A helical minibinder against archease

The binder covers a surface of archease, from an Anaerolineae bacterium, where helix, strand and loop meet. Two neighbouring tyrosines lie beside a small nonpolar patch of alanine and isoleucine, with acidic side chains and exposed backbone groups nearby.

The target sequence, which may represent one domain of the protein, is: MTRFYQELEHTADWTVRVWGDSLAALFEHAAEAMFELQGADLDANAPVINAIDCEAPDLEALLIAWLSELLYRSETADVVYTRFSIEITEDAAAQSFQLAASASGHRGRGPLSHVKAVTYYNLAVEQTAAGWEATITFDT

The starting design, a minibinder of 79 residues, is: MSFEEIREALLRKHPFLREDPVARELLDELVENGGSDKDVLREILMKKWDSGDPEFHGDASRMYFDFMMARWRRRRALQ

Predicted structure:
């Protein structure tokens, strides 16, 4: 199985480096990393489908909004999200980025670990020669 | 909404601001510099991160996100 993230530190906090060949891929792989690190099986059947929309003034805020919404829904609806379809667009006139996504998963978190928050610690969404990259720290 | 109104709203929403002086200093510095470029605000957050209790990091990030969203909405309302 190909992974588009690497765990850098697993102590009181979790820090991962995530990458993708597009912004949408980066955001998808960040969500995959967040749930797989909690113990999710990304290959599991995913019959639950939810639409998620986010808007934010920059890509770091958009990433925080995206991951935070997934955490919130996962905890409150007892769902594990494992597949994602994402579109990200920039609206320069509104000074914003918009995310429209379909997140698929299954009910029953079972023994998954809990992430308390996705944090701003040294968060930067950066364009690279191969696409996009971010280092994300989760508060557990 | 003015930056002072943003400050008051965040104080009501985020209990750690009432309990942690470092957190209050962070908010006050963000409010004082609310009209600055986002890179200035990010540096303010990172300076307080190093001086703050590790346990406040998640709370600080949630508050900072709310501040940046409120600042953005304020900017749009002025246009």
């Amino acid at each position: 199985m190909t992974r588009f993230y690497q765990e850098l530190e697993h102590t009181a906090d979790w820090t991962v480096r995530v990458w993708g060949d597009s912004l949408a891929a980066l955001f998808e792989h960040a969500a995959e990393a967040m749930f797989e690190l909690q113990g999710a099986d990304l290959d599991a059947n995913a019959p639950v489908i939810n639409a998620i929309d986010c808007e934010a003034p920059d890509l770091e805020a958009l990433l925080i909004a995206w991951l935070s919404e997934l955490l919130y829904r996962s905890e409150t609806a007892d769902v594990v999200y494992t597949r994602f379809s994402i579109e990200i667009t920039e609206d320069a006139a509104a000074q914003s980025f918009q995310l429209a996504a379909s997140a698929s998963g299954h009910r029953g978190r079972g023994p998954l670990s809990h992430v308390k928050a996705v944090t701003y610690y040294n968060l930067a969404v950066e364009q690279t020669a191969a696409g996009w990259e971010a280092t994300i720290t989760f508060d557990t | 909404m003015s930056f002072e109104e943003i400050r008051e709203a965040l104080l009501r929403k985020h209990p750690f601001l009432r309990e942690d002086p470092v957190a209050r200093e962070l908010l006050d510095e963000l409010v004082e510099n609310g009209g600055s470029d986002k890179d200035v605000l990010r540096e303010i957050l990172m300076k307080k991160w190093d001086s703050g209790d590790p346990e406040f990091h998640g709370d600080a990030s949630r508050m900072y996100f709310d501040f940046m969203m409120a600042r953005w909405r304020r900017r749009r309302a002025l246009q």

All structures and effects on binding described here come from computation, not experiment.

Two binder helices form the starting interface. On helix 4, K38 pairs with the target's D58 and E60, while L45, M46 and W49 cover the target segment from T119 to N122. On helix 5, S61 and Y64 meet the same segment, F65 lies on the nonpolar patch, and M69, W72, R75 and R76 reach the region around the target's E55 and Q95. Every mutation is in the binder, and each mutant is made from the running best and compared with it.

The first mutant carries K47R, at a helix 4 lysine with no lasting contact with the target. The mutation is predicted to be neutral, and the starting design remains the running best. Arginine finds no partner either, as might be expected when one positive side chain replaces another away from the interface.

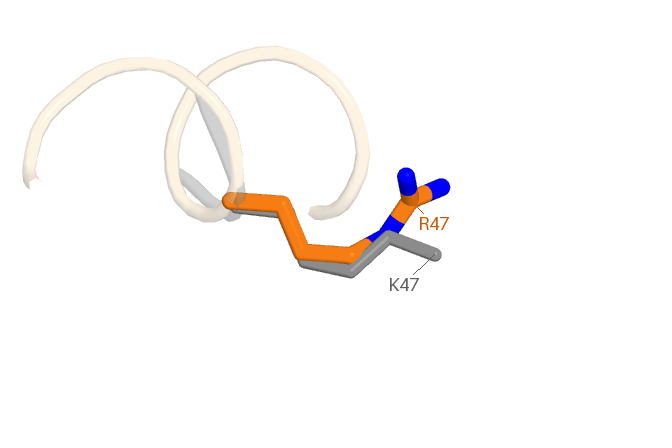
K47R, with no target residue near enough to draw; close-ups show the old side chain in gray, the new one in orange and target residues in blue. Each close-up shows one of several predicted models, with close polar atoms joined by dashes; some don't hold up in repeat predictions, and the text doesn't count them.

W72H replaces a helix 5 tryptophan that rests against the target's E55, A56, P57 and S96 and hydrogen-bonds to the backbone of Q95. Predicted affinity is higher, and this mutant becomes the running best. Histidine gives up target A56 and Q95 but keeps the other contacts and forms a hydrogen bond to E55. A compact polar ring may suit this acidic edge, although shifts elsewhere could also contribute: the binder's R42 gains contact with target Y120 as its F65 loses it.

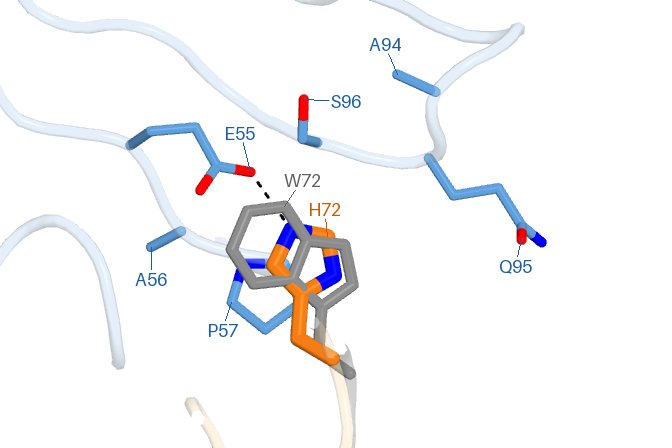
W72H beside target E55, A56, P57, Q95 and S96.

R42F alters that helix 4 arginine, which both leans on target Y120 and hydrogen-bonds to the backbone of L123. Predicted affinity is much lower. Phenylalanine only grazes the target loop, and the binder also loses the K38 salt bridge to E60 and the L45 contact with Y120. A rigid aromatic ring probably fits poorly where a flexible polar chain lay.

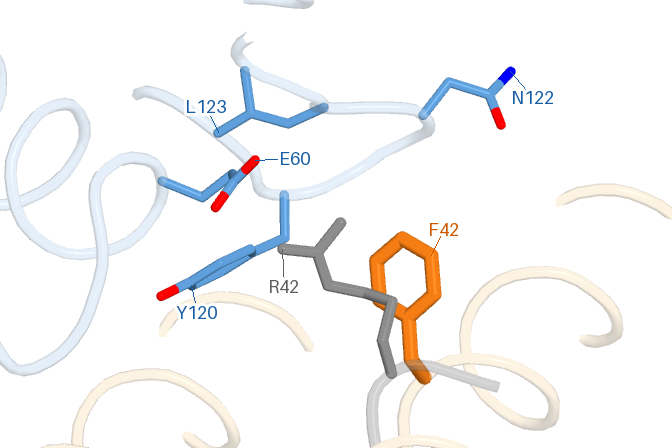
R42F with target E60, Y120, N122 and L123.

R62L and F65H come together on helix 5. R62 only brushes the target's K116 and A117, while F65 sits on its A61, I64 and A65. The pair is predicted to be beneficial, and both mutations join W72H in the running best. L62 makes no steady contact. H65 keeps the nonpolar patch and also packs against target Y120 and hydrogen-bonds to it, while the binder's M69 gains contact with P57. A ring that can both pack and bond is a plausible explanation, but the two mutations cannot be credited separately.

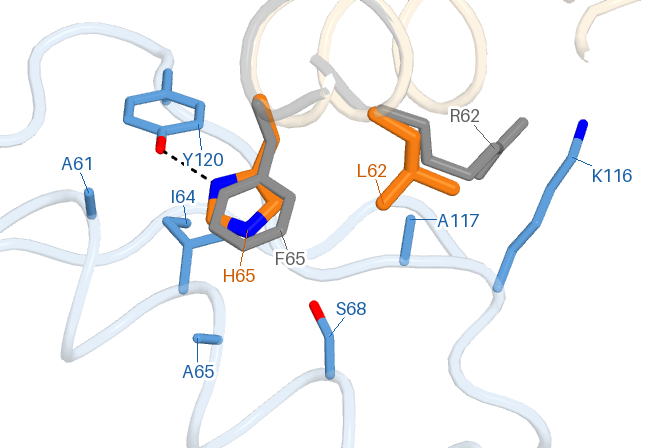
F65H and R62L with target A61, I64, A65, K116, A117 and Y120.

The next mutant combines K48Y, at a helix 4 position outside the interface, with H72W, which removes the histidine bonded to target E55. Predicted affinity is about the same, and neither mutation is kept. Y48 stays clear of the target, and tryptophan recovers its original contacts, including the bond to the Q95 backbone. In this background the two rings may offer comparable sets of interactions.

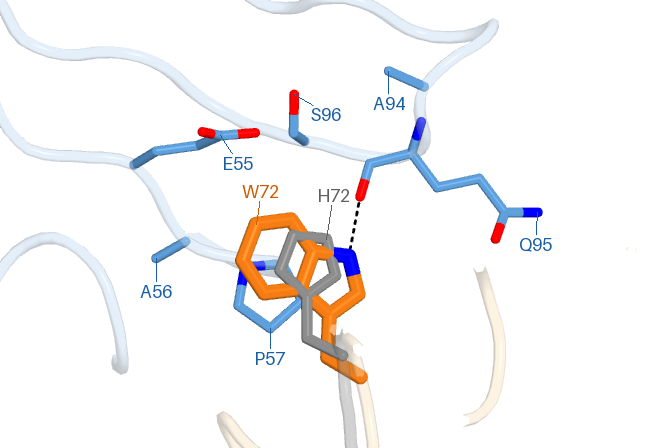
H72W with target E55, A56, P57, Q95 and S96.

M46W and S61T both border the target's tyrosine loop. M46 lies against target Y121 and N122; S61 touches T119 and hydrogen-bonds to the backbone of Y120. Together they are predicted to be strongly deleterious. W46 adds a bond to the Y120 backbone and reaches L123, and T61 retains the serine's bond, but the binder's R42 loses its hold on both Y120 and L123. Added bulk at either position may crowd the loop despite the new contacts.

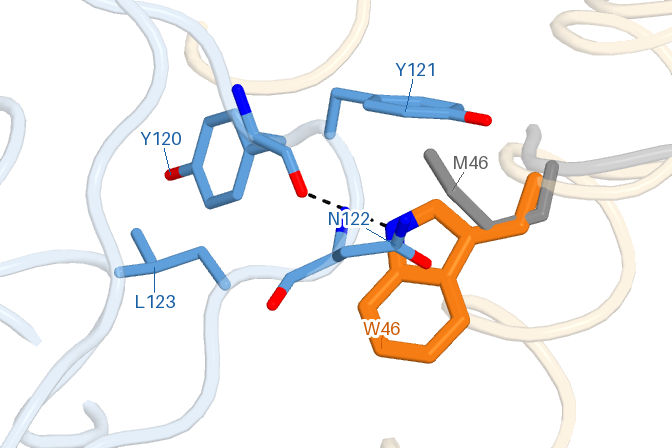
M46W with target Y120, Y121, N122 and L123.

F56Y changes a binder loop residue with no steady target contact, and H72W again replaces the histidine lying on target E55, P57 and S96. The combination is predicted to be neutral, so the running best stands. Y56 remains unengaged, and W72 once more trades the bond to E55 for one to the Q95 backbone. This supports the view that either ring can serve here.

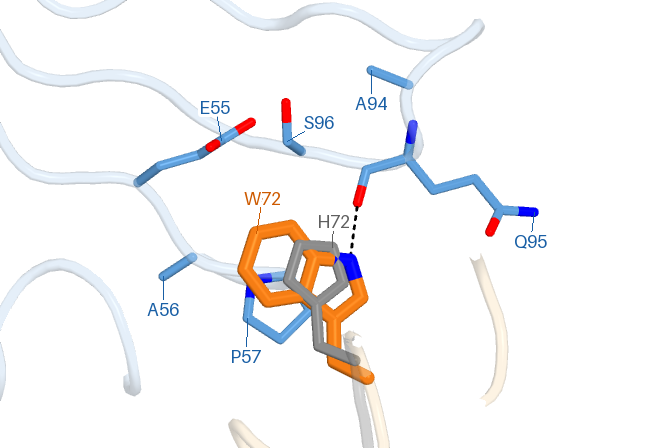
H72W among target E55, P57, A94, Q95 and S96.

E55M is paired with S61N. The binder's own E55, in a loop, has a backbone hydrogen bond with target K116, and S61 bonds to the Y120 backbone. This mutant has much lower predicted affinity. M55 loses touch with the target, while N61 bonds to the backbones of both V118 and Y120. The lost loop contact, the larger residue at position 61, or both may outweigh the extra bond.

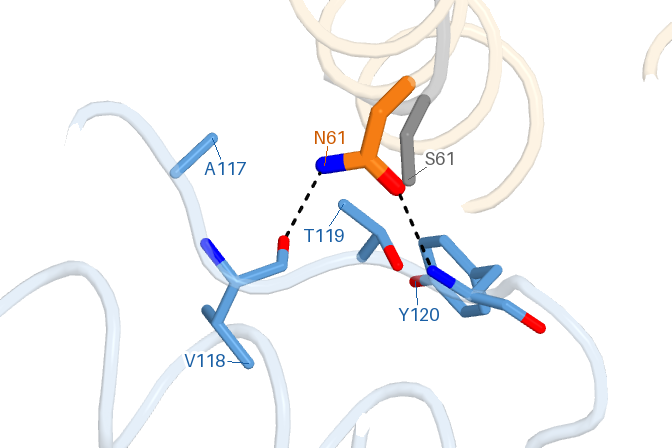
S61N with target A117, V118, T119 and Y120.

K38Q takes the charge from the helix 4 lysine that forms salt bridges with target D58 and E60. The mutation is predicted to be strongly deleterious. Glutamine still touches D58 but makes neither bridge, and the binder's R42 now pairs with D58 and releases the L123 backbone. The acidic pair appears to need a positive partner at position 38.

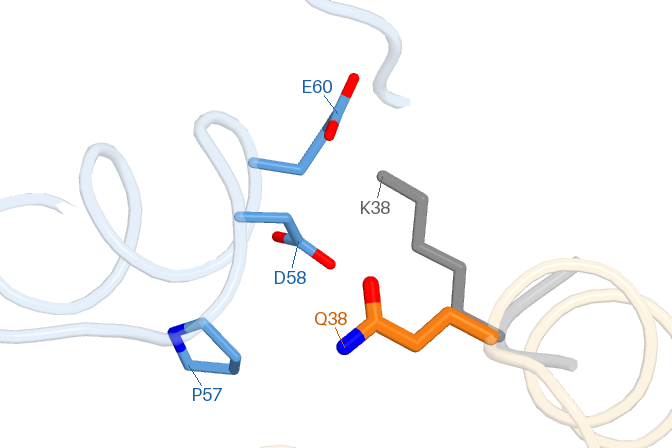
K38Q with target P57, D58 and E60.

Q79L changes the binder's last residue, which hydrogen-bonds to target Q95. Predicted affinity hardly moves, and the mutation is not retained. Leucine loses the bond and only skims target A93. A hydrogen bond at a chain end, probably mobile and exposed to water, may be worth little.

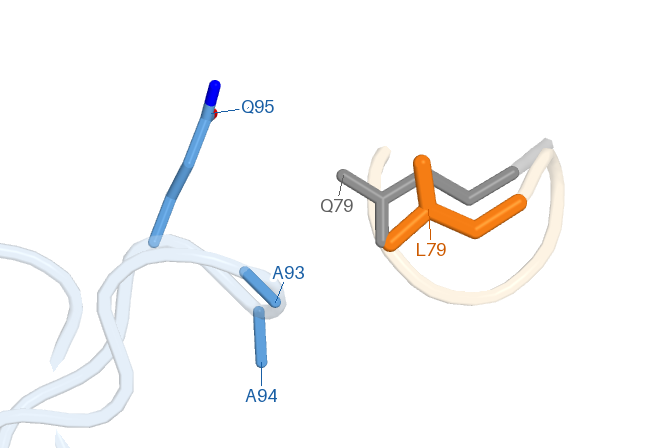
Q79L with target A93, A94 and Q95.

S61T now appears alone, at the serine that meets target T119 and the Y120 backbone. Predicted affinity is far lower. Threonine keeps the hydrogen bond and adds packing against Y120, yet the binder's K38 loses its bridge to D58 and its H72 no longer packs against target E55. The site seems too tight for an extra methyl group. This mutation could by itself account for the earlier result with M46W, whose own effect remains unknown.

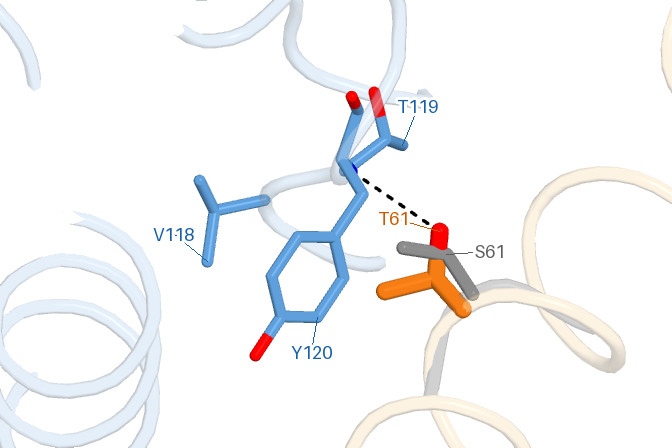
S61T with target V118, T119 and Y120.

H65F and H72F replace the histidines that hydrogen-bond to target Y120 and E55, respectively. The double mutation is predicted to be deleterious. F65 lies on target I64, A65 and Y120, and F72 on E55, A56, P57 and S96, but neither side chain can make those bonds. Polar ring atoms probably matter at one or both sites.

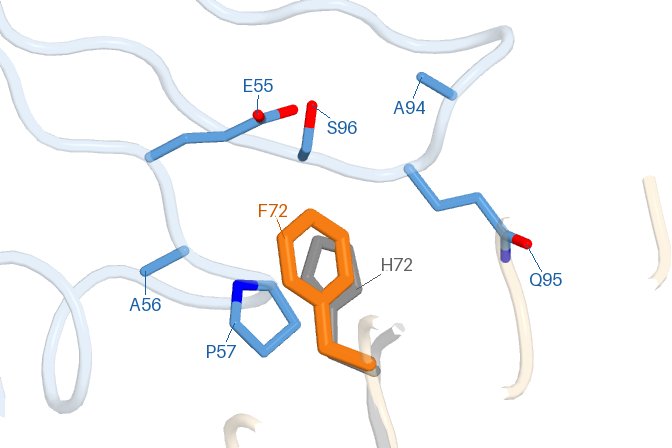
H72F with target E55, A56, P57 and S96.

R42W and M69N alter the arginine on target Y120 and L123 and the helix 5 methionine on target A56 and P57. Predicted affinity is much lower. The binder cannot be placed on the target with confidence, so there are no reliable new contacts to explain the result. Another aromatic residue at position 42 recalls R42F, but loss of the methionine's nonpolar packing may also contribute.

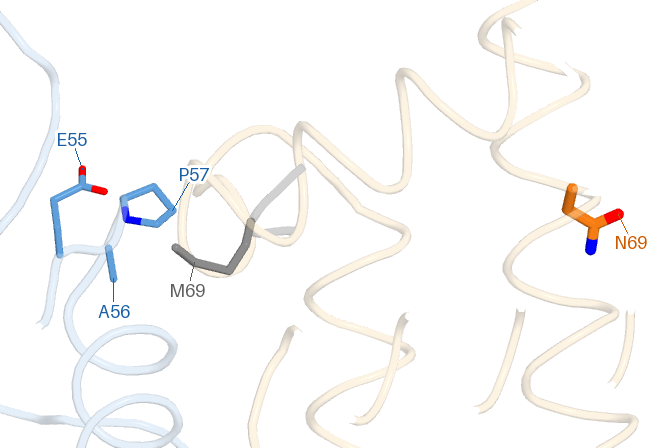
M69N, with the mutant laid onto the earlier design's pose, beside target E55, A56 and P57.

R75N shortens a helix 5 arginine that, in the running best, only just reaches target Q95. It is predicted to be neutral and is not carried forward. Asparagine has no lasting contact, which suggests that the arginine's light touch adds little.

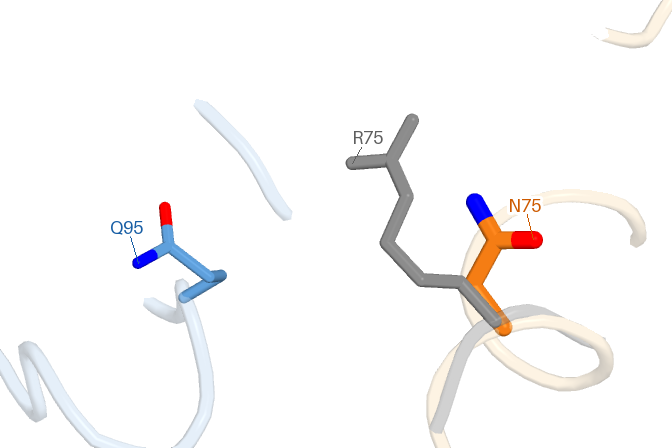
R75N with target Q95.

R42Q and R75L remove two arginines, the first engaged with target Y120 and L123, the second brushing Q95. Predicted affinity is essentially unchanged, and the running best stays. Q42 makes only glancing contact with L123, L75 makes none, and the binder's R76 shifts from target E55 to A94. Unless that shift compensates, position 42 seems able to do without its charge and backbone bond when its side chain stays flexible and polar.

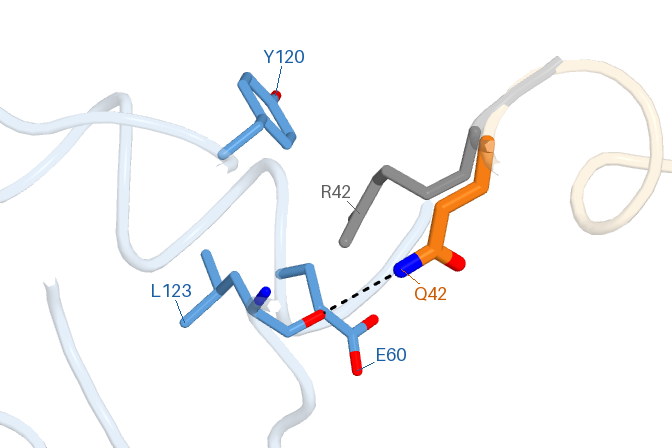
R42Q with target E60, Y120 and L123.

H57F and G58E sit at the start of helix 5, where H57 grazes target D139 and G58 makes a backbone hydrogen bond with it. Here predicted affinity is lower. F57 gains packing on target T119, Y121 and T137, although the binder's W49 loses T119. E58 touches target A117 and brings its negative charge close to D139. Repulsion between the carboxylates is a likely cause, but neither mutation is tested alone.

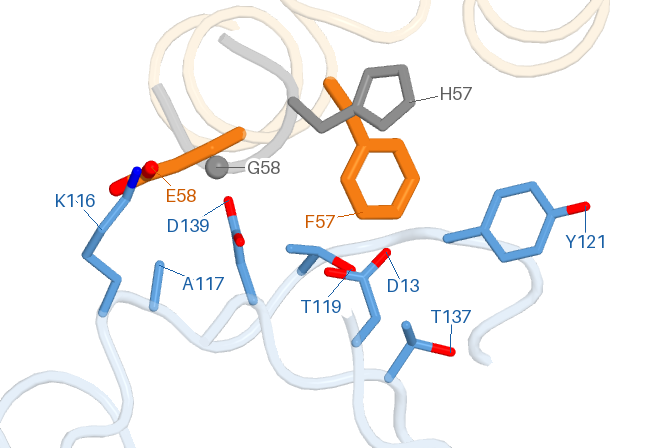
G58E and H57F with target A117, T119, Y121, T137 and D139.

The best design overall carries R62L, F65H and W72H. Its predicted affinity is much higher than that of the starting design, and its interface is modelled with confidence.

Its sequence is: MSFEEIREALLRKHPFLREDPVARELLDELVENGGSDKDVLREILMKKWDSGDPEFHGDASLMYHDFMMARHRRRRALQ

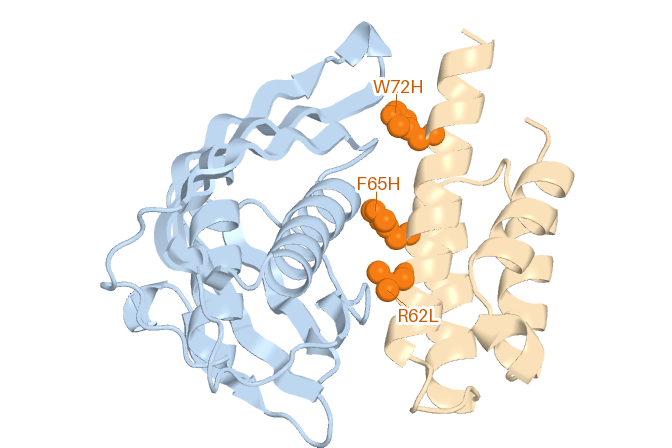
The whole final complex, with the target in pale blue, the binder in pale orange and the side chains that differ from the start as orange spheres.

Against this target, the predictions favor a positive side chain at binder position 38, facing D58 and E60, and a small hydrogen-bonding serine at position 61, against the Y120 backbone. The binder's L45, M46, W49 and Y64 cover the tyrosine loop and its M69 covers A56 and P57, although none is varied alone. At positions 65 and 72 the predictions favor rings that both pack and hydrogen-bond: histidine at 65 and, alongside it, either histidine or tryptophan at 72. Position 42 suits a flexible polar residue such as arginine or glutamine, while positions 47, 48, 56, 75 and 79 tolerate the substitutions tried. The changes to avoid are loss of the charge at 38, extra bulk at 61, an aromatic ring at 42 and, less certainly, an acidic side chain next to the target's D139.